The target is the Transcription regulator PadR N-terminal domain-containing protein from Chloroflexota.

Target sequence: MAWLAAGGPSYMNPFVGLVLSKGGGLLPLYVLHLLWRKPRFGNDIMRELEQRSNGTWASNPGAIYPLLRLLERNGLLRGEWEDADRRTRRIYHLTEQGRQEYLQLKEMMKPGLEEALGVLRELYDELYEKA

Starting minibinder: MTEMEKMAQKVLEENTLENKDEILKEADELYERLDKEIKDPKEKHRVNLQYRPLAFVIQTKPILEQ

The predicted pose of the binder on its target:
Amino acid sequence: MAWLAAGGPSYMNPFVGLVLSKGGGLLPLYVLHLLWRKPRFGNDIMRELEQRSNGTWASNPGAIYPLLRLLERNGLLRGEWEDADRRTRRIYHLTEQGRQEYLQLKEMMKPGLEEALGVLRELYDELYEKA
Amino acid sequence: MTEMEKMAQKVLEENTLENKDEILKEADELYERLDKEIKDPKEKHRVNLQYRPLAFVIQTKPILEQ
């Protein structure tokens, strides 16, 4: 219970805390994953994030679009207007640099994610299955 | 805690849009020093695996948490 009293995910290993936090790596990694799968409009990305997180991850356009602009500025993705004349929606593509960065980040974050899953499983067992 | 874990804790607790460039510079300087000091290739690799996702997160976290 000490980690709940100490403010949650930062209690044991701060890399686990980062993995579990809203902005701590899983969200932007999953955004890259969605684009690795296929090109997507920004609103599609927001819908996928909200659906996967049951509303707890970023569903806020005020955060997701600045993230997409940051990733585009860094060369990881490229945006194009669906219709150049109307400019109603912008479709995003993962660049070759973005593909390489996605694969590296995925592998680099895997140990932290595995540890986080272990912590959550232990807590769940203590609270619900062992009682 | 290791020095990389202390940096990650600082990012968890203090990273904002206003200070992200300063924090990234601190993380870069820490990594460069550790890379020079550590002789064991396995330890160098482990530190690199901690640094690279942390450097990415320093830039993205404050955007997503605003």
């Amino acid at each position: 219970m000490a980690w709940l009293a100490a403010g949650g995910p930062s209690y044991m290993n701060p890399f686990v805390g980062l993995v579990l936090s809203k902005g701590g790596g899983l969200l932007p990694l999953y955004v890259l994953h969605l684009l690795w799968r296929k090109p997507r409009f920004g609103n599609d990305i927001m819908r996928e994030l909200e659906q996967r997180s049951n509303g707890t991850w970023a569903s806020n356009p005020g955060a997701i679009y600045p993230l997409l602009r940051l990733l585009e500025r860094n060369g990881l993705l490229r945006g194009e207007w669906e219709d150049a004349d109307r400019r109603t929606r912008r479709i995003y593509h993962l660049t070759e640099q973005g593909r390489q960065e996605y694969l590296q980040l995925k592998e680099m974050m895997k140990p932290g994610l595995e540890e986080a899953l272990g912590v959550l499983r232990e807590l769940y067992d203590e609270l619900y299955e062992k009682a | 805690m290791t020095e990389m874990e202390k940096m990650a804790q600082k990012v968890l607790e203090e990273n904002t849009l206003e200070n992200k460039d300063e924090i990234l510079k601190e993380a870069d300087e820490l990594y460069e020093r550790l890379d020079k000091e550590i002789k064991d290739p396995k330890e160098k690799h482990r530190v690199n695996l901690q640094y690279r996702p942390l450097a990415f997160v320093i830039q993205t976290k404050p955007i997503l948490e605003q």

All structures and binding outcomes here are computed predictions, and none has been measured.

The first step swapped binder glutamine 9 to leucine, leucine 12 to lysine and phenylalanine 56 to methionine, leaving predicted binding essentially unchanged. In helix 1, Leu9 and Lys12 gave up packing on target Pro14, although the lysine reached Ser21. In helix 3, Met56 kept target Pro28 but lost Leu32, Leu71 and Leu105. New contacts with target Leu18 may have compensated. The starting design remained the running best.

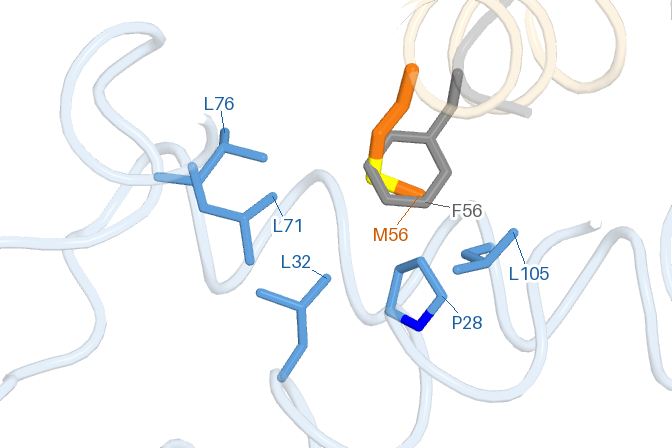
Phenylalanine 56 to methionine, with the old side chain gray, the new one orange, and target residues including Pro28, Leu32 and Leu105 blue. In every panel, a dashed line is a polar contact in that particular model; some don't hold up in repeat predictions, and the text doesn't count them.

Changing arginine 52 to histidine and phenylalanine 56 to leucine also made little predicted difference. His52 lost the salt bridge to target Glu101 and the hydrogen bond to Gln104, while Leu56 rested only against target Leu76. Apparently neither original side chain was indispensable.

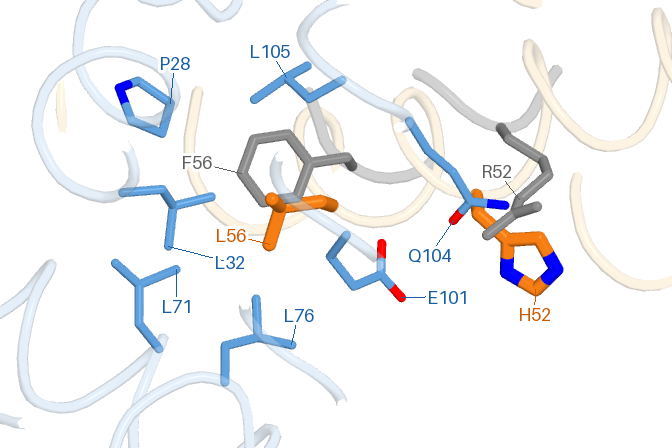
Phenylalanine 56 to leucine and arginine 52 to histidine, near target Leu76, Glu101 and Gln104.

Glutamate 5 to leucine, isoleucine 63 to methionine and leucine 64 to glutamate together brought a large predicted loss. The binder could no longer be placed reliably. Its Leu64 had lain against target Leu27, Pro28 and Leu67, a nonpolar patch where burying a charge would probably be costly.

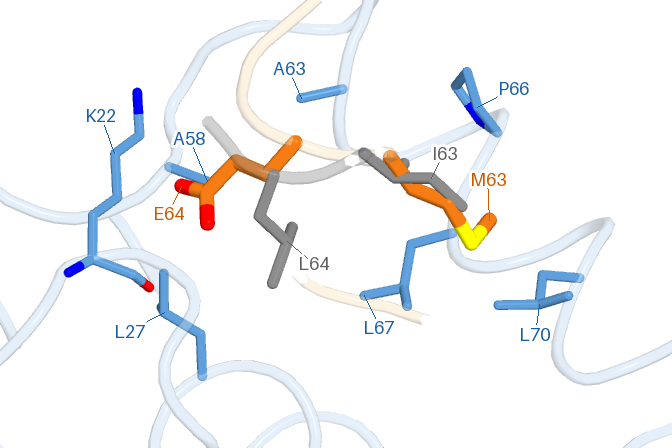
Leucine 64 to glutamate and isoleucine 63 to methionine, laid onto the earlier pose beside target Leu27, Pro66 and Leu67.

With leucine 49 to lysine and phenylalanine 56 to methionine, predicted binding held about level. Lys49 left target Met108 and only grazed Gln104 and Glu107. Met56 retained target Leu32 and Leu105, suggesting that a flexible hydrophobic chain could partly stand in for the ring.

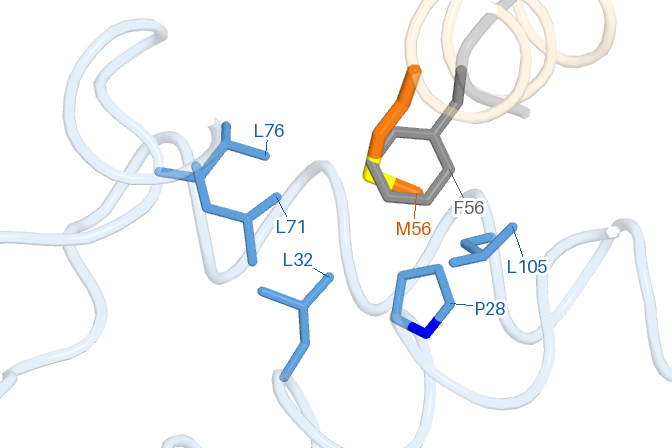
Phenylalanine 56 to methionine, among target Pro28, Leu32, Leu71, Leu76 and Leu105.

The next step, alanine 8 to tyrosine with leucine 54 to methionine, reduced predicted binding. Tyr8 added target Leu18 to its contacts with Pro14 and Phe15, while Met54 made no lasting contact. However, binder Glu5 and Gln9 lost target Phe15 and Pro14, respectively, so the bulky ring may have disturbed the seating of helix 1.

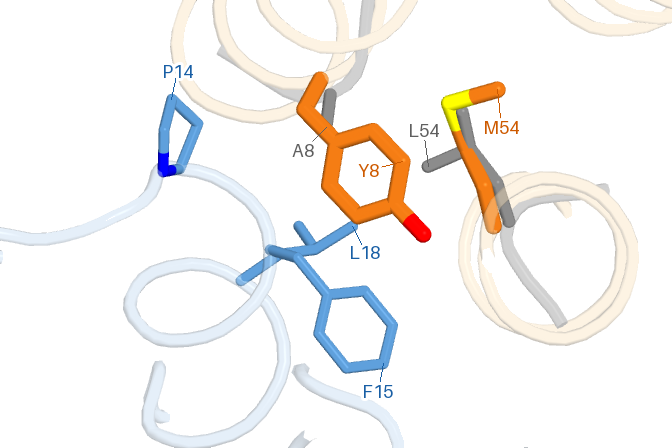
Alanine 8 to tyrosine and leucine 54 to methionine, with target Pro14, Phe15 and Leu18.

Swapping lysine 61 to tyrosine and isoleucine 63 to leucine was predicted to destabilize the complex severely. No dependable bound arrangement emerged. Lys61 had lain against target Leu18 and Gly23, and Ile63 against target Pro66, Leu67 and Leu70. A poor shape match at either site could be responsible.

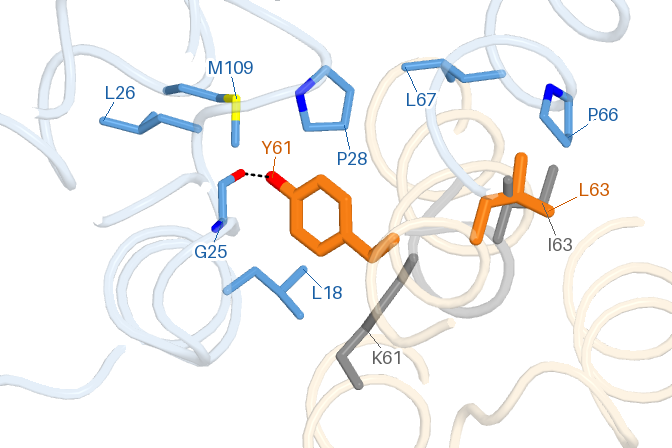
Lysine 61 to tyrosine and isoleucine 63 to leucine, near target Leu18, Pro66 and Leu67.

Predicted binding fell sharply with threonine 60 to alanine and isoleucine 63 to tyrosine. The binder's placement became uncertain. Alanine may have removed the threonine's packing against target Pro28 and Leu67, or tyrosine may have crowded the adjoining surface.

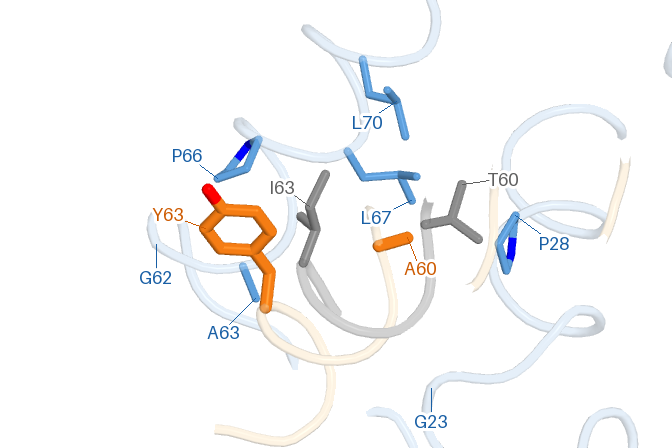
Isoleucine 63 to tyrosine and threonine 60 to alanine, beside target Pro28, Pro66, Leu67 and Leu70.

Leucine 12 to asparagine, paired with arginine 52 to valine, gave another large predicted loss. No trustworthy model of the complex resulted. Both positions had tolerated earlier swaps, but short, polar asparagine may cover target Gly17 and Leu18 less well than leucine or lysine, and valine cannot form polar side-chain contacts with target Glu101.

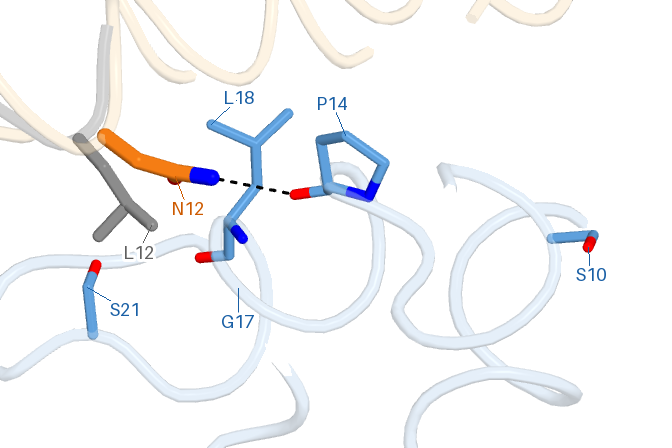
Leucine 12 to asparagine, near target Pro14, Gly17 and Leu18.

Changing leucine 54 to lysine and phenylalanine 56 to tyrosine greatly reduced predicted binding. With no reliable docking, the cause was uncertain. The swaps would bring a charge near target Phe15 and Leu18, and a hydroxyl toward target Leu32 and Leu105, both plausibly unwelcome in such oily surroundings.

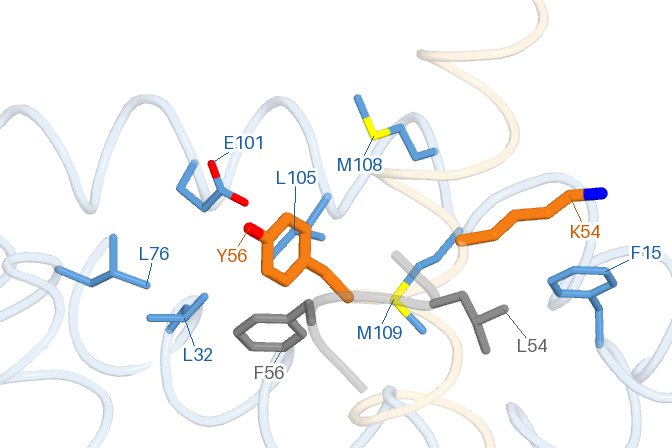
Phenylalanine 56 to tyrosine and leucine 54 to lysine, laid onto the earlier pose near target Phe15, Leu32 and Leu105.

Glutamate 5 to aspartate and leucine 64 to tyrosine were predicted to diminish binding greatly. Again the binder found no convincing position. Aspartate offers less reach toward target Pro14 and Phe15, and tyrosine may be too large for the leucine's place beside target Gly23, Leu27 and Leu67.

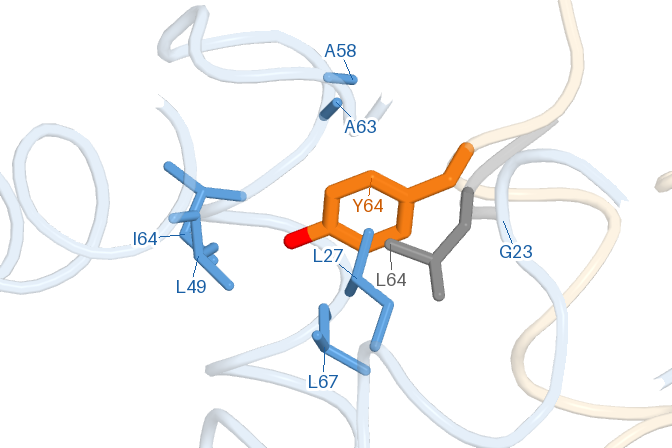
Leucine 64 to tyrosine, with target Gly23, Leu27 and Leu67.

Proline 53 to phenylalanine, together with isoleucine 63 to valine, improved predicted binding. Where the proline had touched only target Met108, the ring spanned Phe15, Leu18, Val19, Met108 and Met109. Val63 kept just target Pro66. Filling a hydrophobic hollow, and perhaps relieving helix 3 of a proline, seems the likeliest explanation, though neither swap was tested alone. Both entered the running best.

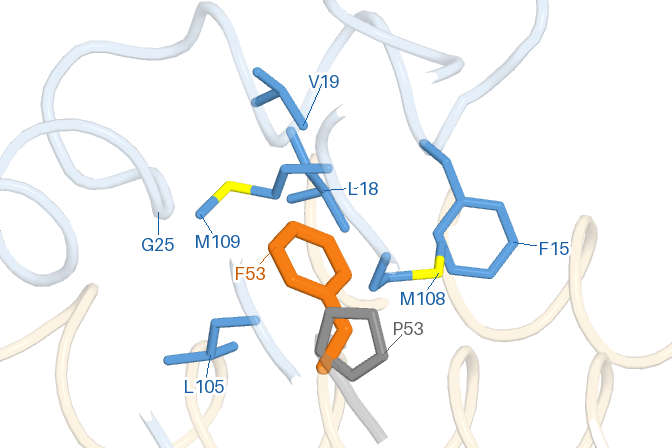
Proline 53 to phenylalanine, among target Phe15, Leu18, Val19, Met108 and Met109.

On that background, methionine 7 to phenylalanine and leucine 12 to glutamine produced a predicted loss. Position 7 had no consistent target contact before or after. Gln12 kept target Leu18 but lost Gly17, hinting that an amide covers this surface less effectively.

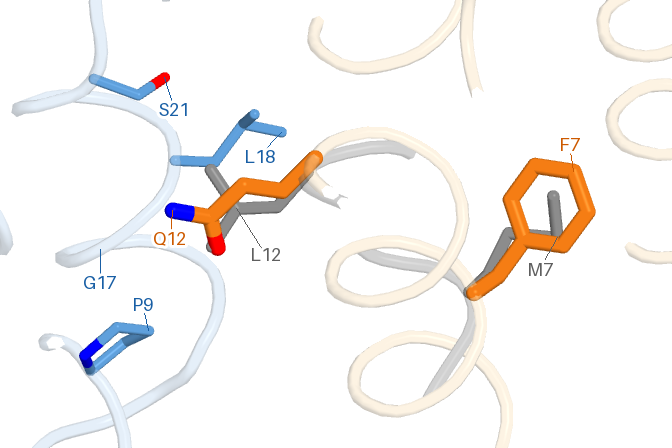
Leucine 12 to glutamine and methionine 7 to phenylalanine, with target Gly17, Leu18 and Ser21.

Swapping histidine 45 to arginine and valine 57 to alanine was predicted to boost binding. Arg45 turned a hydrogen bond with target Glu107 into a salt bridge. Ala57 settled against target Gly24, and binder Thr60 and Lys61 gained hydrogen bonds to the backbone of target Gly23. The smaller residue may have let helix 3 approach this glycine-rich loop. The pair was carried forward.

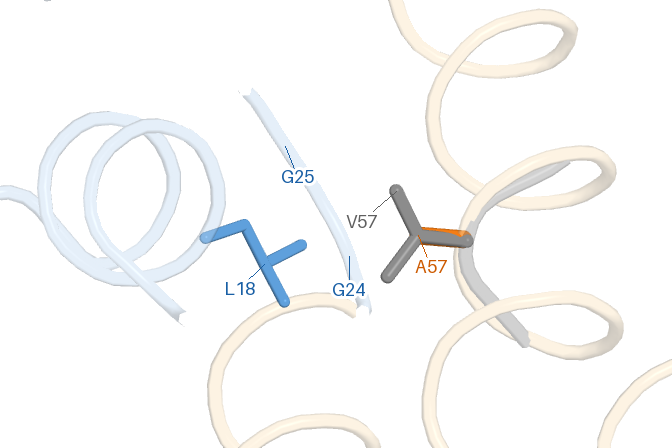
Valine 57 to alanine, beside target Leu18, Gly24 and Gly25.

A step combining methionine 4 to glutamate, arginine 45 to isoleucine and glutamine 50 to alanine reduced predicted binding. Ile45 forfeited the salt bridge to target Glu107, Ala50 lost target Met108, and Glu4 set a charge against target Phe15. Any of these could have contributed.

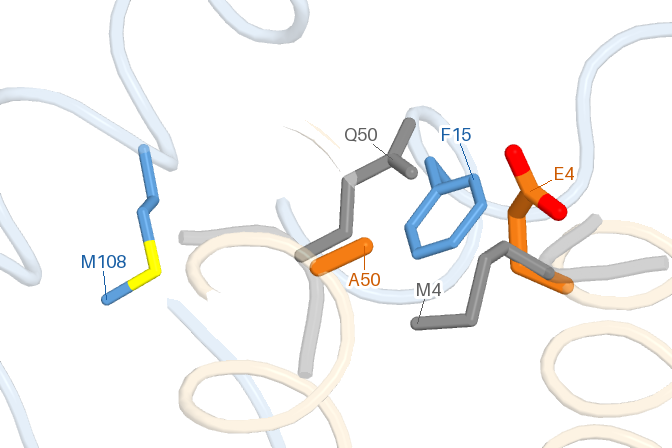
Glutamine 50 to alanine and methionine 4 to glutamate, near target Phe15 and Met108.

Alanine 8 to glycine with leucine 54 to tyrosine caused a large predicted loss. Gly8 no longer packed against target Pro14 and Phe15, and Tyr54 exchanged target Phe15 for Leu18. Binder Met4, Glu5 and Leu12 also shed contacts, suggesting that flexible glycine, bulky tyrosine or both had loosened helix 1.

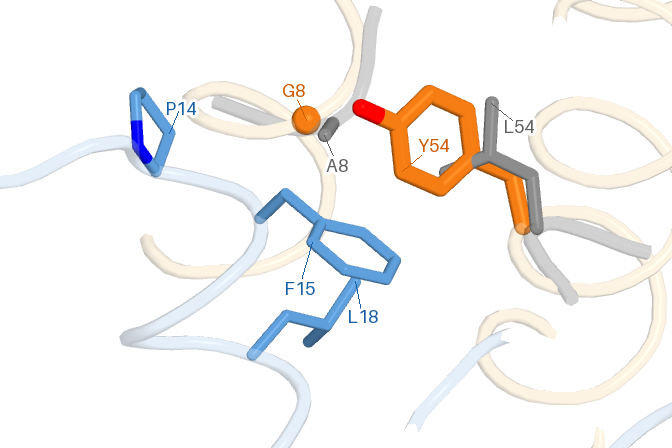
Alanine 8 to glycine and leucine 54 to tyrosine, with target Pro14, Phe15 and Leu18.

Phenylalanine 56 to leucine and alanine 57 to isoleucine were predicted to destabilize the complex. Both new side chains merely brushed the target, and the hydrogen bonds from binder Thr60 and Lys61 to target Gly23 disappeared. Since Leu56 had been tolerated earlier, a reasonable inference is that isoleucine held the helix away from the loop.

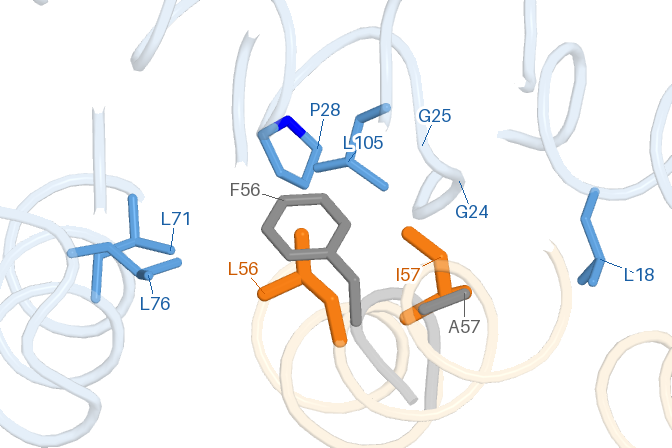
Phenylalanine 56 to leucine and alanine 57 to isoleucine, near target Gly24, Gly25, Pro28 and Leu105.

Predicted binding also declined with glutamate 5 to phenylalanine and leucine 54 to methionine. Phe5 lay against target Asn13, Pro14 and Phe15, but Met54 scarcely reached Phe15. Binder Gln9 lost target Pro14, and binder Gln59 lost its hydrogen bond to target Asn74. These losses may have outweighed the ring's packing.

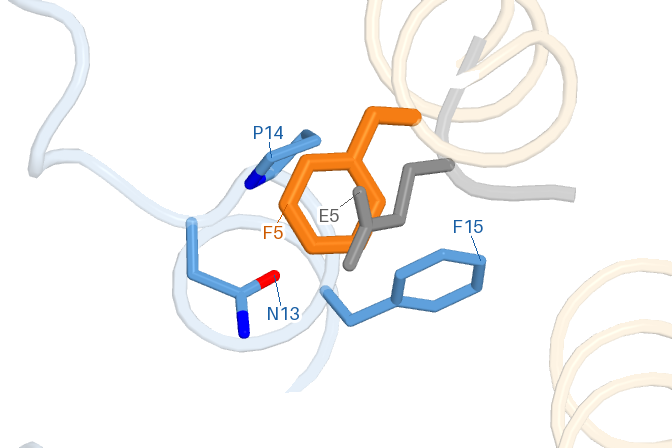
Glutamate 5 to phenylalanine, beside target Asn13, Pro14 and Phe15.

Aspartate 35 to serine, asparagine 48 to phenylalanine and leucine 64 to valine yielded a predicted gain, and all were kept. Ser35, in helix 2, had no steady partner on the target, and Phe48 only skimmed target Gln104. Val64 retained target Gly23 and Leu67 and added Lys22, but lost Leu27, Pro28 and Ala63. The contacts do not readily explain the gain.

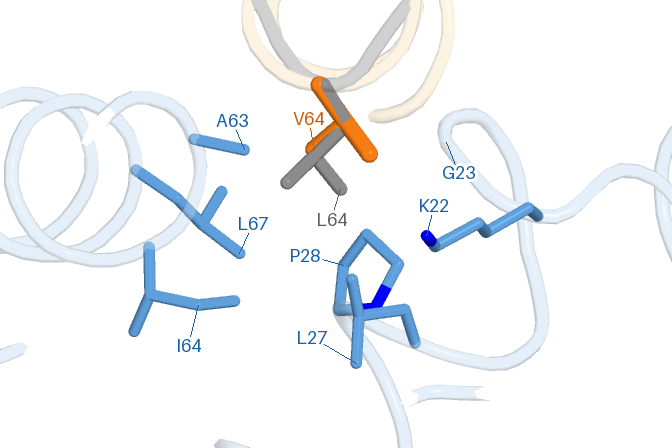
Leucine 64 to valine, among target Lys22, Gly23, Leu27 and Leu67.

That step produced the best design overall, with predicted binding greatly improved over the start. It carried Ser35, Arg45, Phe48, Phe53, Ala57, Val63 and Val64.

Final sequence: MTEMEKMAQKVLEENTLENKDEILKEADELYERLSKEIKDPKEKRRVFLQYRFLAFAIQTKPVVEQ

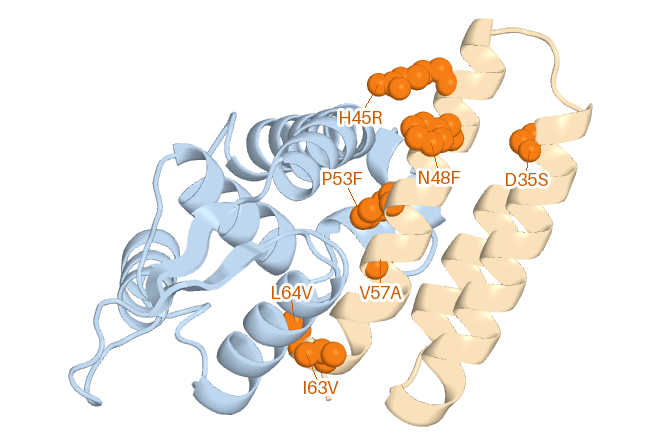
The final complex, with the target pale blue, the binder pale orange and side chains that differ from the start as orange spheres.

For this target, the predictions favor a mostly hydrophobic face built from binder helices 1 and 3, although swaps always came in groups and individual preferences remain inferences. At the center, they favor an aromatic residue at binder position 53, reaching from target Phe15 to Met109, and a nonpolar one at 56 facing target Pro28, Leu32 and Leu105. A small residue at 57 suits the target's glycine loop, where binder Thr60 and Lys61 make hydrogen bonds. Alanine at 8 and leucine at 12 cover the target's Pro14 to Leu18 stretch, and compact valines suit 63 and 64. At the edge, binder Arg45 and Arg52 pair with target Glu107 and Glu101, though the second bridge appeared dispensable.

The predictions argue against glycine or tyrosine at binder position 8, amides at 12, replacing Glu5 or Leu54, bulk at 57, tyrosine at 61, 63 or 64, and a negative charge at 64. Added size accompanied a predicted gain where there was apparently room to fill, while smaller side chains were favored beside the glycine loop.